A tryptophan on a β-strand, with a tyrosine beside it, was the most distinctive residue of this site on an RHS repeat domain-containing protein from Photorhabdus caribbeanensis.

The target sequence, possibly a single domain of that protein, was: WVGSHRFVYDRAGRMQEKQFLAEGCRLALTKYRWNSQNQLTGLITPDGIPWEYRYDAFGRRTEKRCIPSGKRTTYLWDGDVPAEIREYQHGRLKMIRHLVFDGWELIAQQTQQFTLN

The starting binder was a 126-residue nanobody: QVQLVESGGGLVQAGGSLRLSCAASGRTEDIKAMGWFRQAPGKEREIVGAIDLETGLTYYADSVRGRVTISRDYAQNTVYLQMNSLKPEDTAVYYCAAAEIDLFLFPGRRNGYDYWGQGTQVTVSS

The two are predicted to dock like this:
């Protein structure tokens, strides 16, 4: 592979950094933070933008957010499948997506978008 | 409103390598994940792998794990599938797919992908 990817791992073998160097571009560095249950809790993008992730007691992701951009996504679960995804911008509800599963098969979805004035 | 165009398919000898490209155009700002699927004649379309565009983390199906790599061009809306140690059973039409929802929790679910490319043929000769 030309245009190298390089990876740095912590002592538990979890990816701590992902480095990408494209010809003619600056190094793209992604940093990762993990909890003791091997779940991603934090990320810093190549542009230095931080993301945070939260989980419920069953290990299902309930939230991701980026404080500098005001972006926040919440996940409502119905058992092992997501039922609803909400996106917020600076605390205001921007979008709701409803998902309907038959077992593990997504059979329907509906999106509501909200105007931010 | 998103168009996906695959390229890089072709004929390759067993044990060889091939790199597929998927260029996304249109309103791509809402795309959360991109994936590669394949369909051999008479078989169901199956996941090859996927990338979460926000985190850069990847998923690979067990049948290809260790032989493929998904990457992206941070300057372009392009995702690549590098395939190594190709086998005749890898012969299929390969499809790029994109999702507006966070499907990385379920990366192999084809019906959660909102946009699909036209496919590119990969043929691996023995």
């Amino acid at each position: 592979w030309v245009g190298s990817h390089r990876f740095v791992y912590d002592r538990a073998g979890r990816m701590q950094e992902k480095q990408f160097l494209a010809e003619g571009c600056r190094l793209a560095l992604t940093k990762y933070r993990w909890n003791s249950q091997n779940q991603l809790t934090g990320l810093i993008t190549p542009d230095g933008i931080p993301w945070e992730y939260r989980y419920d007691a069953f290990g299902r992701r309930t939230e991701k957010r980026c404080i500098p951009s005001g972006k926040r996504t919440t996940y409502l679960w119905d058992g092992d499948v997501p039922a609803e995804i909400r996106e917020y911008q600076h605390g205001r509800l921007k979008m709701i997506r409803h998902l309907v599963f038959d077992g593990w098969e997504l059979i329907a979805q509906q999106t509501q978008q909200f105007t931010l004035n | 409103q998103v168009q996906l165009v695959e390229s890089g398919g072709g004929l390759v000898q067993a044990g060889g390598s091939l790199r597929l490209s998927c260029a996304a155009s249109g309103r791509t700002e809402d795309i959360k994940a991109m994936g590669w699927f394949r369909q051999a004649p008479g078989k169901e379309r199956e996941i090859v792998g996927a990338i979460d565009l926000e985190t850069g983390l990847t998923y690979y199906a067990d049948s290809v794990r260790g032989r493929v790599t998904i990457s992206r061009d941070y300057a372009q809306n392009t995702v690549y599938l590098q395939m190594n140690s190709l086998k005749p059973e890898d012969t299929a039409v390969y499809y790029c797919a994109a999702a507006e929802i966070d499907l990385f929790l379920f990366p192999g679910r084809r019906n959660g992908y909102d946009y699909w490319g036209q496919g590119t043929q990969v043929t691996v000769s023995s």

Numbering ran sequentially along each chain and followed no antibody scheme. Every structure and binding outcome here was a computer prediction, and none was measured.

At the outset, the binder's CDR3 laid Leu105 against that tryptophan, target Trp77, while its Asp102 paired with target Arg61 and Lys64. CDR2 also reached target Lys64, through Glu54, and Lys32 of CDR1 paired with target Glu87. Each step mutated the incumbent, the best design up to that point.

Step 1 put proline in place of Leu105 and methionine in place of Arg109, both in CDR3, and predicted affinity increased. Leucine had touched only target Trp77, whereas proline also met Arg61 and Tyr75. Methionine traded arginine's packing and backbone hydrogen bond at target Trp104 for a nonpolar contact with target Phe101. The pose shifted too, bringing binder Asp52 to target Lys64 and binder Glu54 to target Trp51 and Lys71, while parting binder Glu100 from target Arg97. Neither mutation could be credited alone, and both were kept.

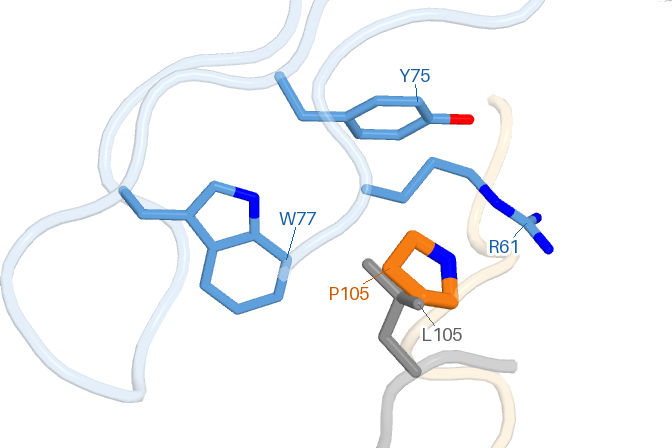
Proline in place of Leu105 beside target Arg61, Tyr75 and Trp77, with the old side chain gray, the new one orange and target residues blue. Here and below, any dashes link polar atoms that lie close in one sampled model; the text counts only contacts that most of the models share.

Carrying arginine in place of Gly56 (CDR2) and valine in place of Phe106 (CDR3), the binder was predicted to bind like the incumbent, which stayed. Arginine lost glycine's backbone hydrogen bond to target Lys18 and only grazed Pro46. The smaller valine held target Trp77 and Pro82 but fell short of Tyr75 and Ile85.

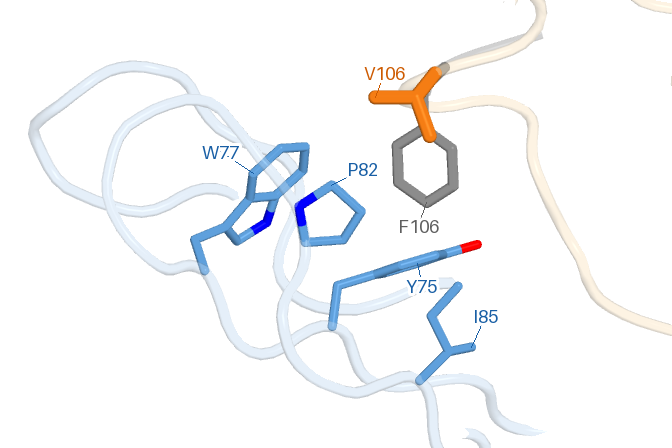
Valine in place of Phe106, with target Tyr75, Trp77, Pro82 and Ile85.

The variant with asparagine in place of Phe106 was set against the incumbent, and its computed binding was inferior. The ring had rested on target Tyr75, Trp77, Pro82 and Ile85, whereas asparagine found no lasting contact. A small polar amide was probably a poor cover for this hydrophobic patch.

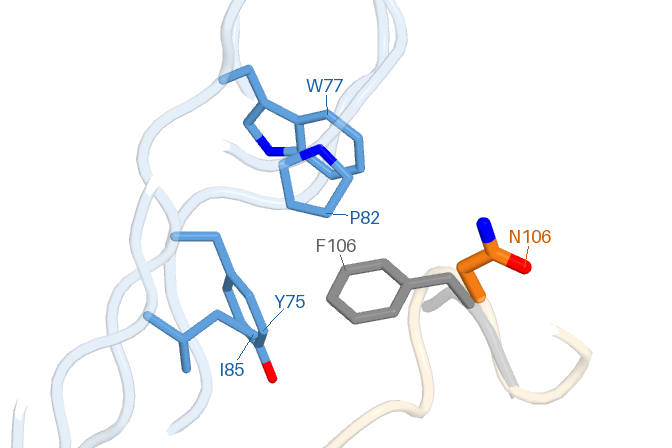
Asparagine in place of Phe106, with target Tyr75, Trp77, Pro82 and Ile85.

With glutamine in place of Leu57 in CDR2, predicted affinity was maintained, and the incumbent stood. Leucine's packing against target Leu40 and Leu43 gave way to glancing contact with those residues and Tyr53, suggesting that the packing had contributed little.

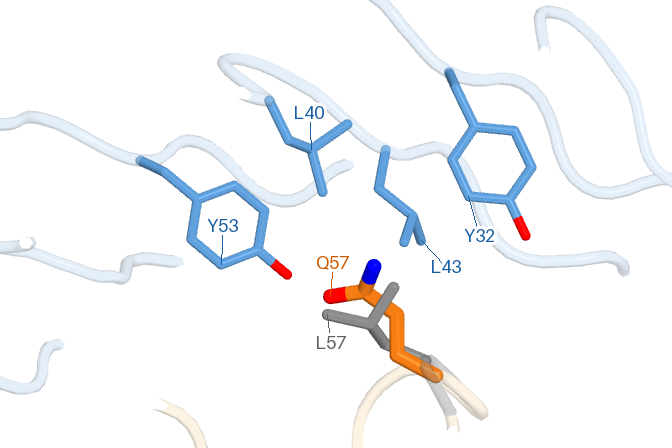
Glutamine in place of Leu57, with target Tyr32, Leu40, Leu43 and Tyr53.

In step 5, carrying leucine in place of Asp102, the binder was expected to bind worse than the incumbent. This CDR3 aspartate had made a salt bridge to target Lys64, a hydrogen bond to Tyr75 and a backbone hydrogen bond to Glu87. Leucine merely brushed target Tyr75. The side chains branch similarly, so the missing charge and hydrogen bonding were the likely cause.

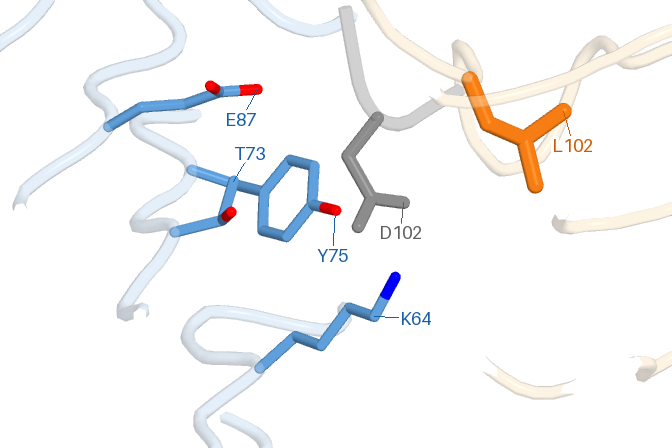
Leucine in place of Asp102, with target Lys64, Thr73, Tyr75 and Glu87.

A variant with serine in place of Gly56 and asparagine in place of Asp114 proved far inferior to the incumbent in modelled binding. Serine preserved the backbone hydrogen bond to target Lys18. In CDR3, the neutral asparagine gave up a salt bridge to target Arg97 and only skimmed Gln109, while binder Asp102 and Pro105 lost some packing. The broken charge pair was a plausible cause, though this step did not isolate it.

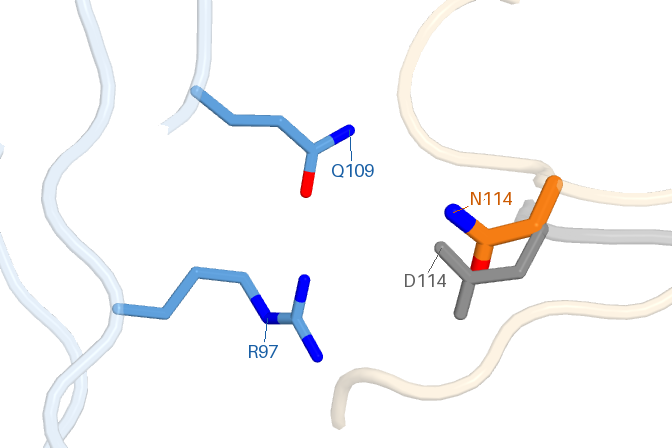
Asparagine in place of Asp114, with target Arg97 and Gln109.

Step 7 placed asparagine in place of Thr55 in CDR2, and predicted affinity rose. Asparagine retained threonine's packing against target Leu43 and Trp51 and added a hydrogen bond to Tyr53. Its amide, reaching farther than threonine's hydroxyl, apparently found a polar partner at no cost in fit. This mutation joined the incumbent.

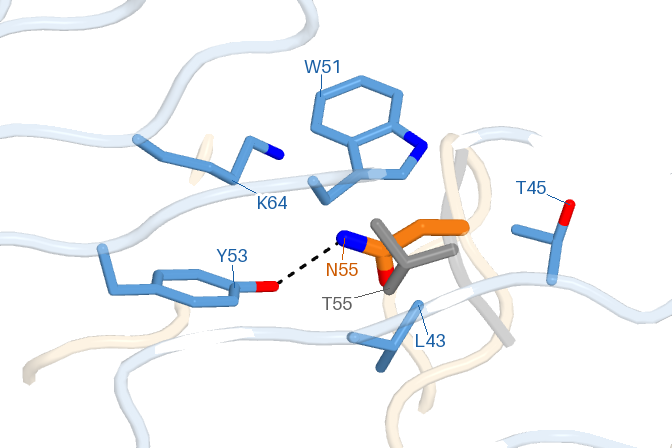
Asparagine in place of Thr55, with target Leu43, Trp51 and Tyr53.

Given serine in place of Asn111 in CDR3, the binder was predicted to bind much like the incumbent, so asparagine stayed. Both residues lay against target Leu106 and made a backbone hydrogen bond to target Gln109, an interaction that presumably depended little on the side chain.

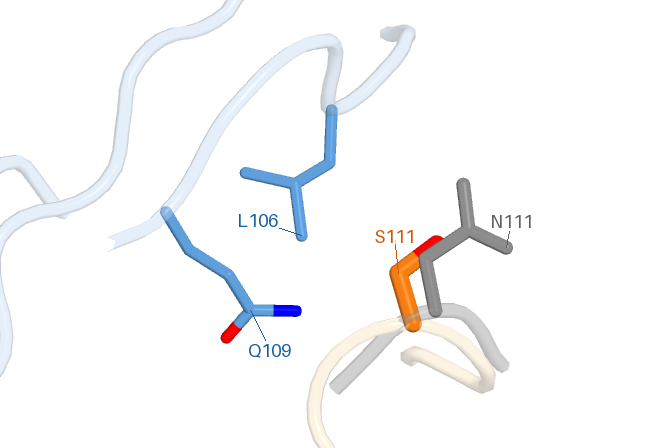
Serine in place of Asn111, with target Leu106 and Gln109.

The variant with proline in place of Thr58 and arginine in place of Met109 was compared with the incumbent, and its predicted binding was inferior. In CDR2, proline lost threonine's faint contact with target Lys18. Arginine left target Phe101 for its former partner, Trp104, and binder Phe106 came off target Trp77. Lost nonpolar packing or proline's backbone constraint could each have contributed.

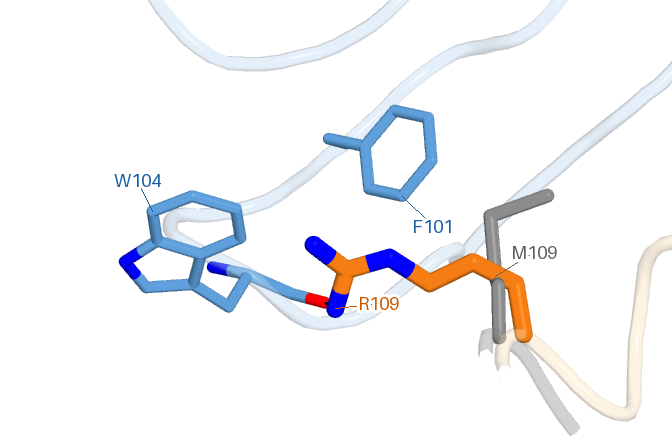
Arginine in place of Met109, with target Phe101 and Trp104.

Step 10 tried asparagine in place of Phe106 on the current incumbent, and computed affinity decreased. Packing against target Trp77, Pro82 and Ile85 dwindled to marginal contact with Trp77 and Pro82. This agreed with step 3 and again pointed to a need for a nonpolar side chain.

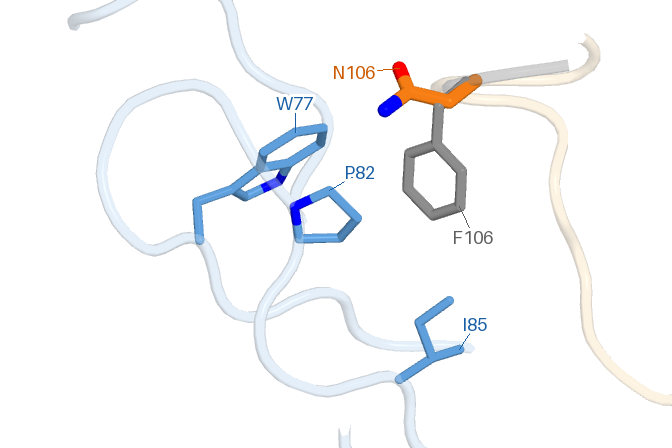
Asparagine in place of Phe106, with target Trp77, Pro82 and Ile85.

Carrying threonine in place of Asn55 and lysine in place of Leu57, the binder was predicted to bind far worse than the incumbent. Threonine undid step 7, removing the hydrogen bond to target Tyr53. Lysine held target Leu40 but lost Leu43, and its positive charge may have been unwelcome near target Arg61. New polar contacts elsewhere did not compensate.

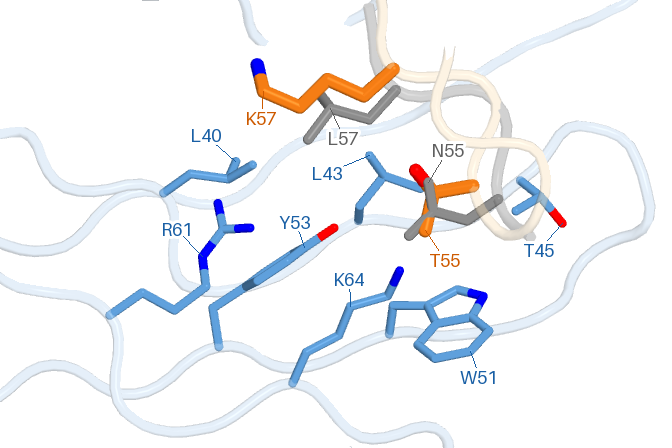
Threonine in place of Asn55 and lysine in place of Leu57, with target Leu40, Leu43, Trp51, Tyr53 and Arg61.

Set against the incumbent, the variant with tryptophan in place of Asp102 and glutamate in place of Asn111 showed inferior computed binding. Glutamate kept the contacts with target Leu106 and Gln109. Tryptophan forfeited the salt bridge to target Lys64 and the hydrogen bond to Tyr75, and for all its bulk made only slight contacts. Together with step 5, this made position 102 the likelier cause.

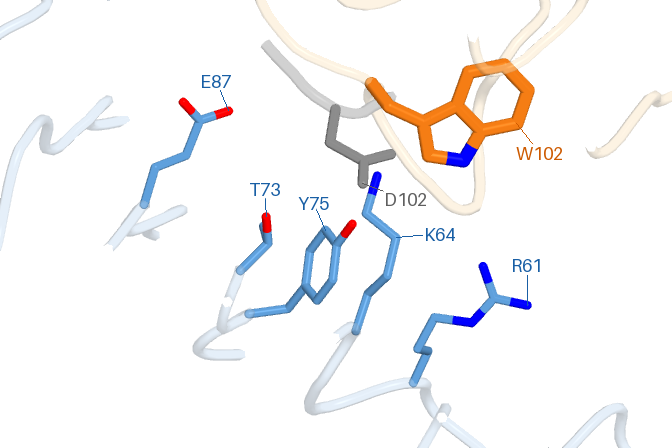
Tryptophan in place of Asp102, with target Arg61, Lys64 and Tyr75.

Step 13 brought glutamate in place of Leu57 and methionine in place of Phe104, and predicted affinity increased. Glutamate left target Leu43 but stayed on Leu40, packed against and hydrogen-bonded to Tyr53, and formed a salt bridge with Arg61. In CDR3, methionine scarcely reached target Arg61, like phenylalanine before it. An acid pairing with the arginine was the likelier explanation, consistent with the glutamine and lysine results, but it was never tested alone. Both mutations were carried forward.

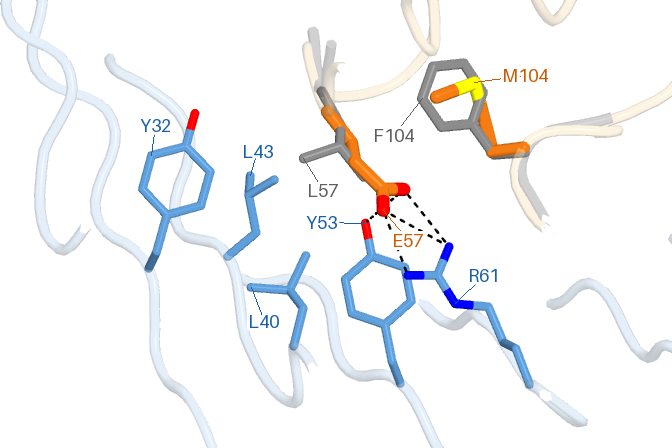
Glutamate in place of Leu57 and methionine in place of Phe104, with target Leu40, Leu43, Tyr53 and Arg61.

With aspartate in place of Lys32 and methionine in place of Pro105, the binder was expected to bind less well than the new incumbent. The CDR1 salt bridge to target Glu87 became a close approach of negative charges. Methionine retained target Arg61 and Trp77 but lost Tyr75, and binder Phe106 slipped off target Ile85. Repulsion and poorer packing may both have mattered.

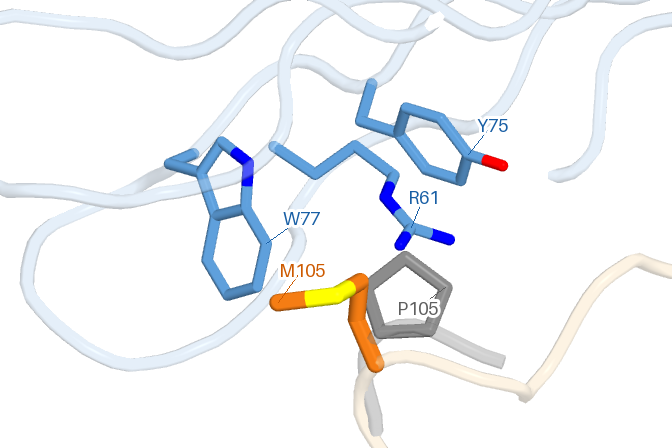
Methionine in place of Pro105, with target Arg61, Tyr75 and Trp77.

The variant with serine in place of Asp52 and leucine in place of Asn55 was far inferior to the incumbent in predicted binding. These CDR2 residues had supplied a salt bridge to target Lys64, packing against Leu43 and Trp51, and a hydrogen bond to Tyr53. The variant could not be placed reliably on the target, so its contacts were unknown and blaming the lost polar groups remained a guess.

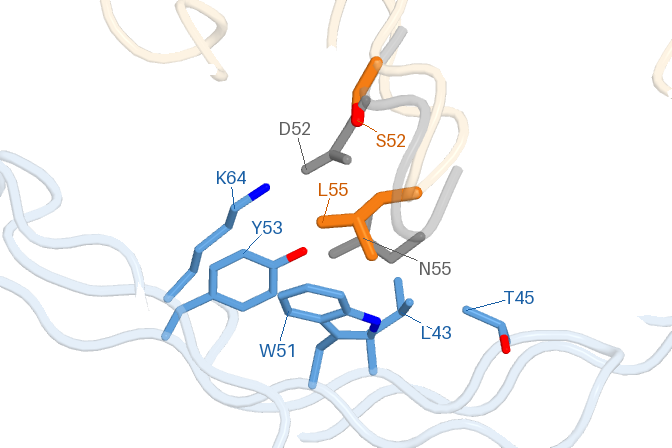
Leucine in place of Asn55 and serine in place of Asp52, with target Leu43, Trp51, Tyr53 and Lys64.

Step 16 put histidine in place of Asn55 and alanine in place of Thr58, and modelled affinity fell sharply. Histidine kept asparagine's contacts and added packing against target Tyr53, while alanine lost only a light touch on target Lys18. Elsewhere, binder Glu57 lost its hydrogen bond to target Tyr53, perhaps crowded by the ring. The contacts did not explain so large a drop.

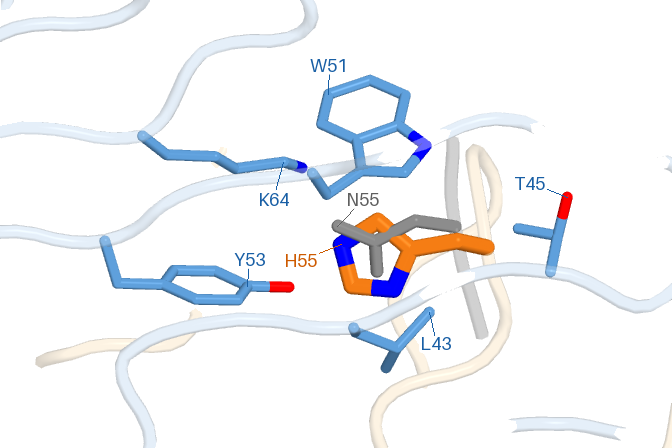
Histidine in place of Asn55, with target Leu43, Trp51 and Tyr53.

Carrying aspartate in place of Glu54 and lysine in place of Asn111, the binder was predicted to match the incumbent, which was retained. The shorter acid still reached target Trp51, Lys64 and Lys71. Lysine added a salt bridge to target Glu105 and a hydrogen bond to the backbone of target Leu106 without evident benefit, possibly because such bonds must compete with water.

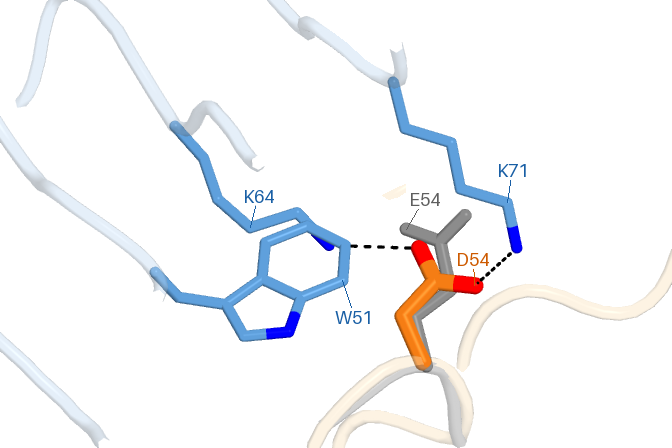
Aspartate in place of Glu54, with target Trp51, Lys64 and Lys71.

The variant with valine in place of Gly56 and tryptophan in place of Phe106 was set against the incumbent, and its computed binding was indistinguishable. Valine, like glycine, hardly met the target. Tryptophan kept target Trp77, Pro82 and Ile85, added Tyr75 and Val81, and hydrogen-bonded to the backbone of Asp80, while binder Asn111 lost its bond to target Gln109. The broader contact brought no net gain, and neither mutation was kept.

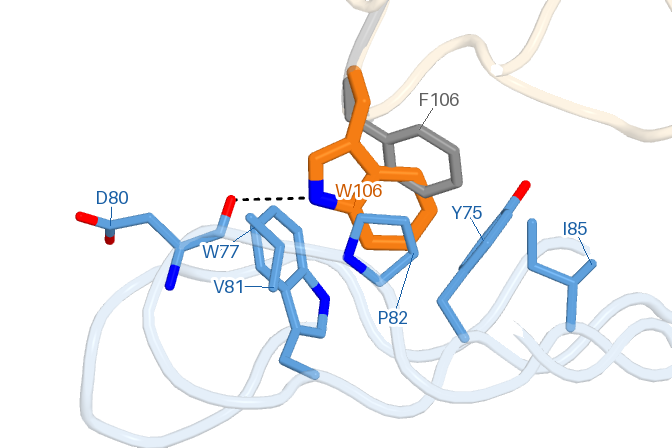
Tryptophan in place of Phe106, with target Tyr75, Trp77, Asp80, Val81, Pro82 and Ile85.

The best design overall was therefore the incumbent from step 13, carrying Asn55, Glu57, Met104, Pro105 and Met109. Its interface was modelled with confidence, and it was predicted to bind far better than the starting nanobody.

Its sequence was: QVQLVESGGGLVQAGGSLRLSCAASGRTEDIKAMGWFRQAPGKEREIVGAIDLENGETYYADSVRGRVTISRDYAQNTVYLQMNSLKPEDTAVYYCAAAEIDLMPFPGMRNGYDYWGQGTQVTVSS

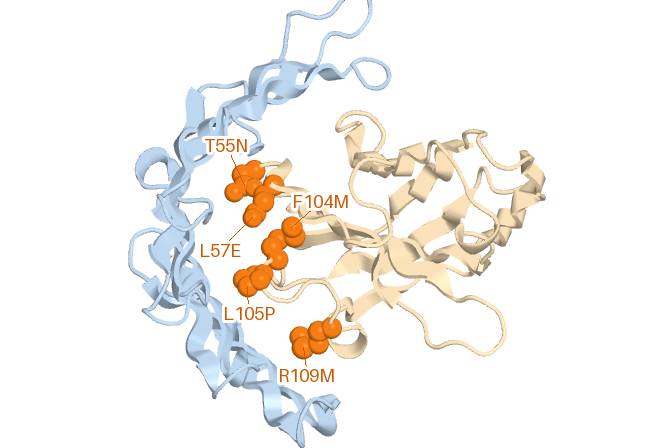
The whole final complex, with the target pale blue, the binder pale orange and the side chains that differed from the start as orange spheres.

Taken together, the predictions favored acidic side chains facing the target's basic ones. Binder Asp52, Glu54 and Asp102 gathered around target Lys64, binder Glu57 met target Arg61, and binder Asp114 met target Arg97, with the most direct evidence for Asp102. The charges were reversed at binder Lys32 and target Glu87. At binder position 55, asparagine was preferred, lying against target Leu43 and Trp51 while hydrogen-bonding to Tyr53.

The favored CDR3 also covered nonpolar surface, with Pro105 against target Tyr75 and Trp77, a hydrophobic residue at 106 over target Trp77 and Pro82, and Met109 among target Leu99, Phe101 and Leu106. Binder positions 56 and 111 accepted some substitutions without a predicted gain.

The predictions argued against a small polar residue at binder position 106 and hydrophobic replacements for Asp102. On the weaker evidence of paired mutations, they also disfavored neutralizing Asp52 or Asp114, an acid at 32, a lysine at 57, and leucine or histidine at 55. Extra contacts alone were no assurance of better predicted binding.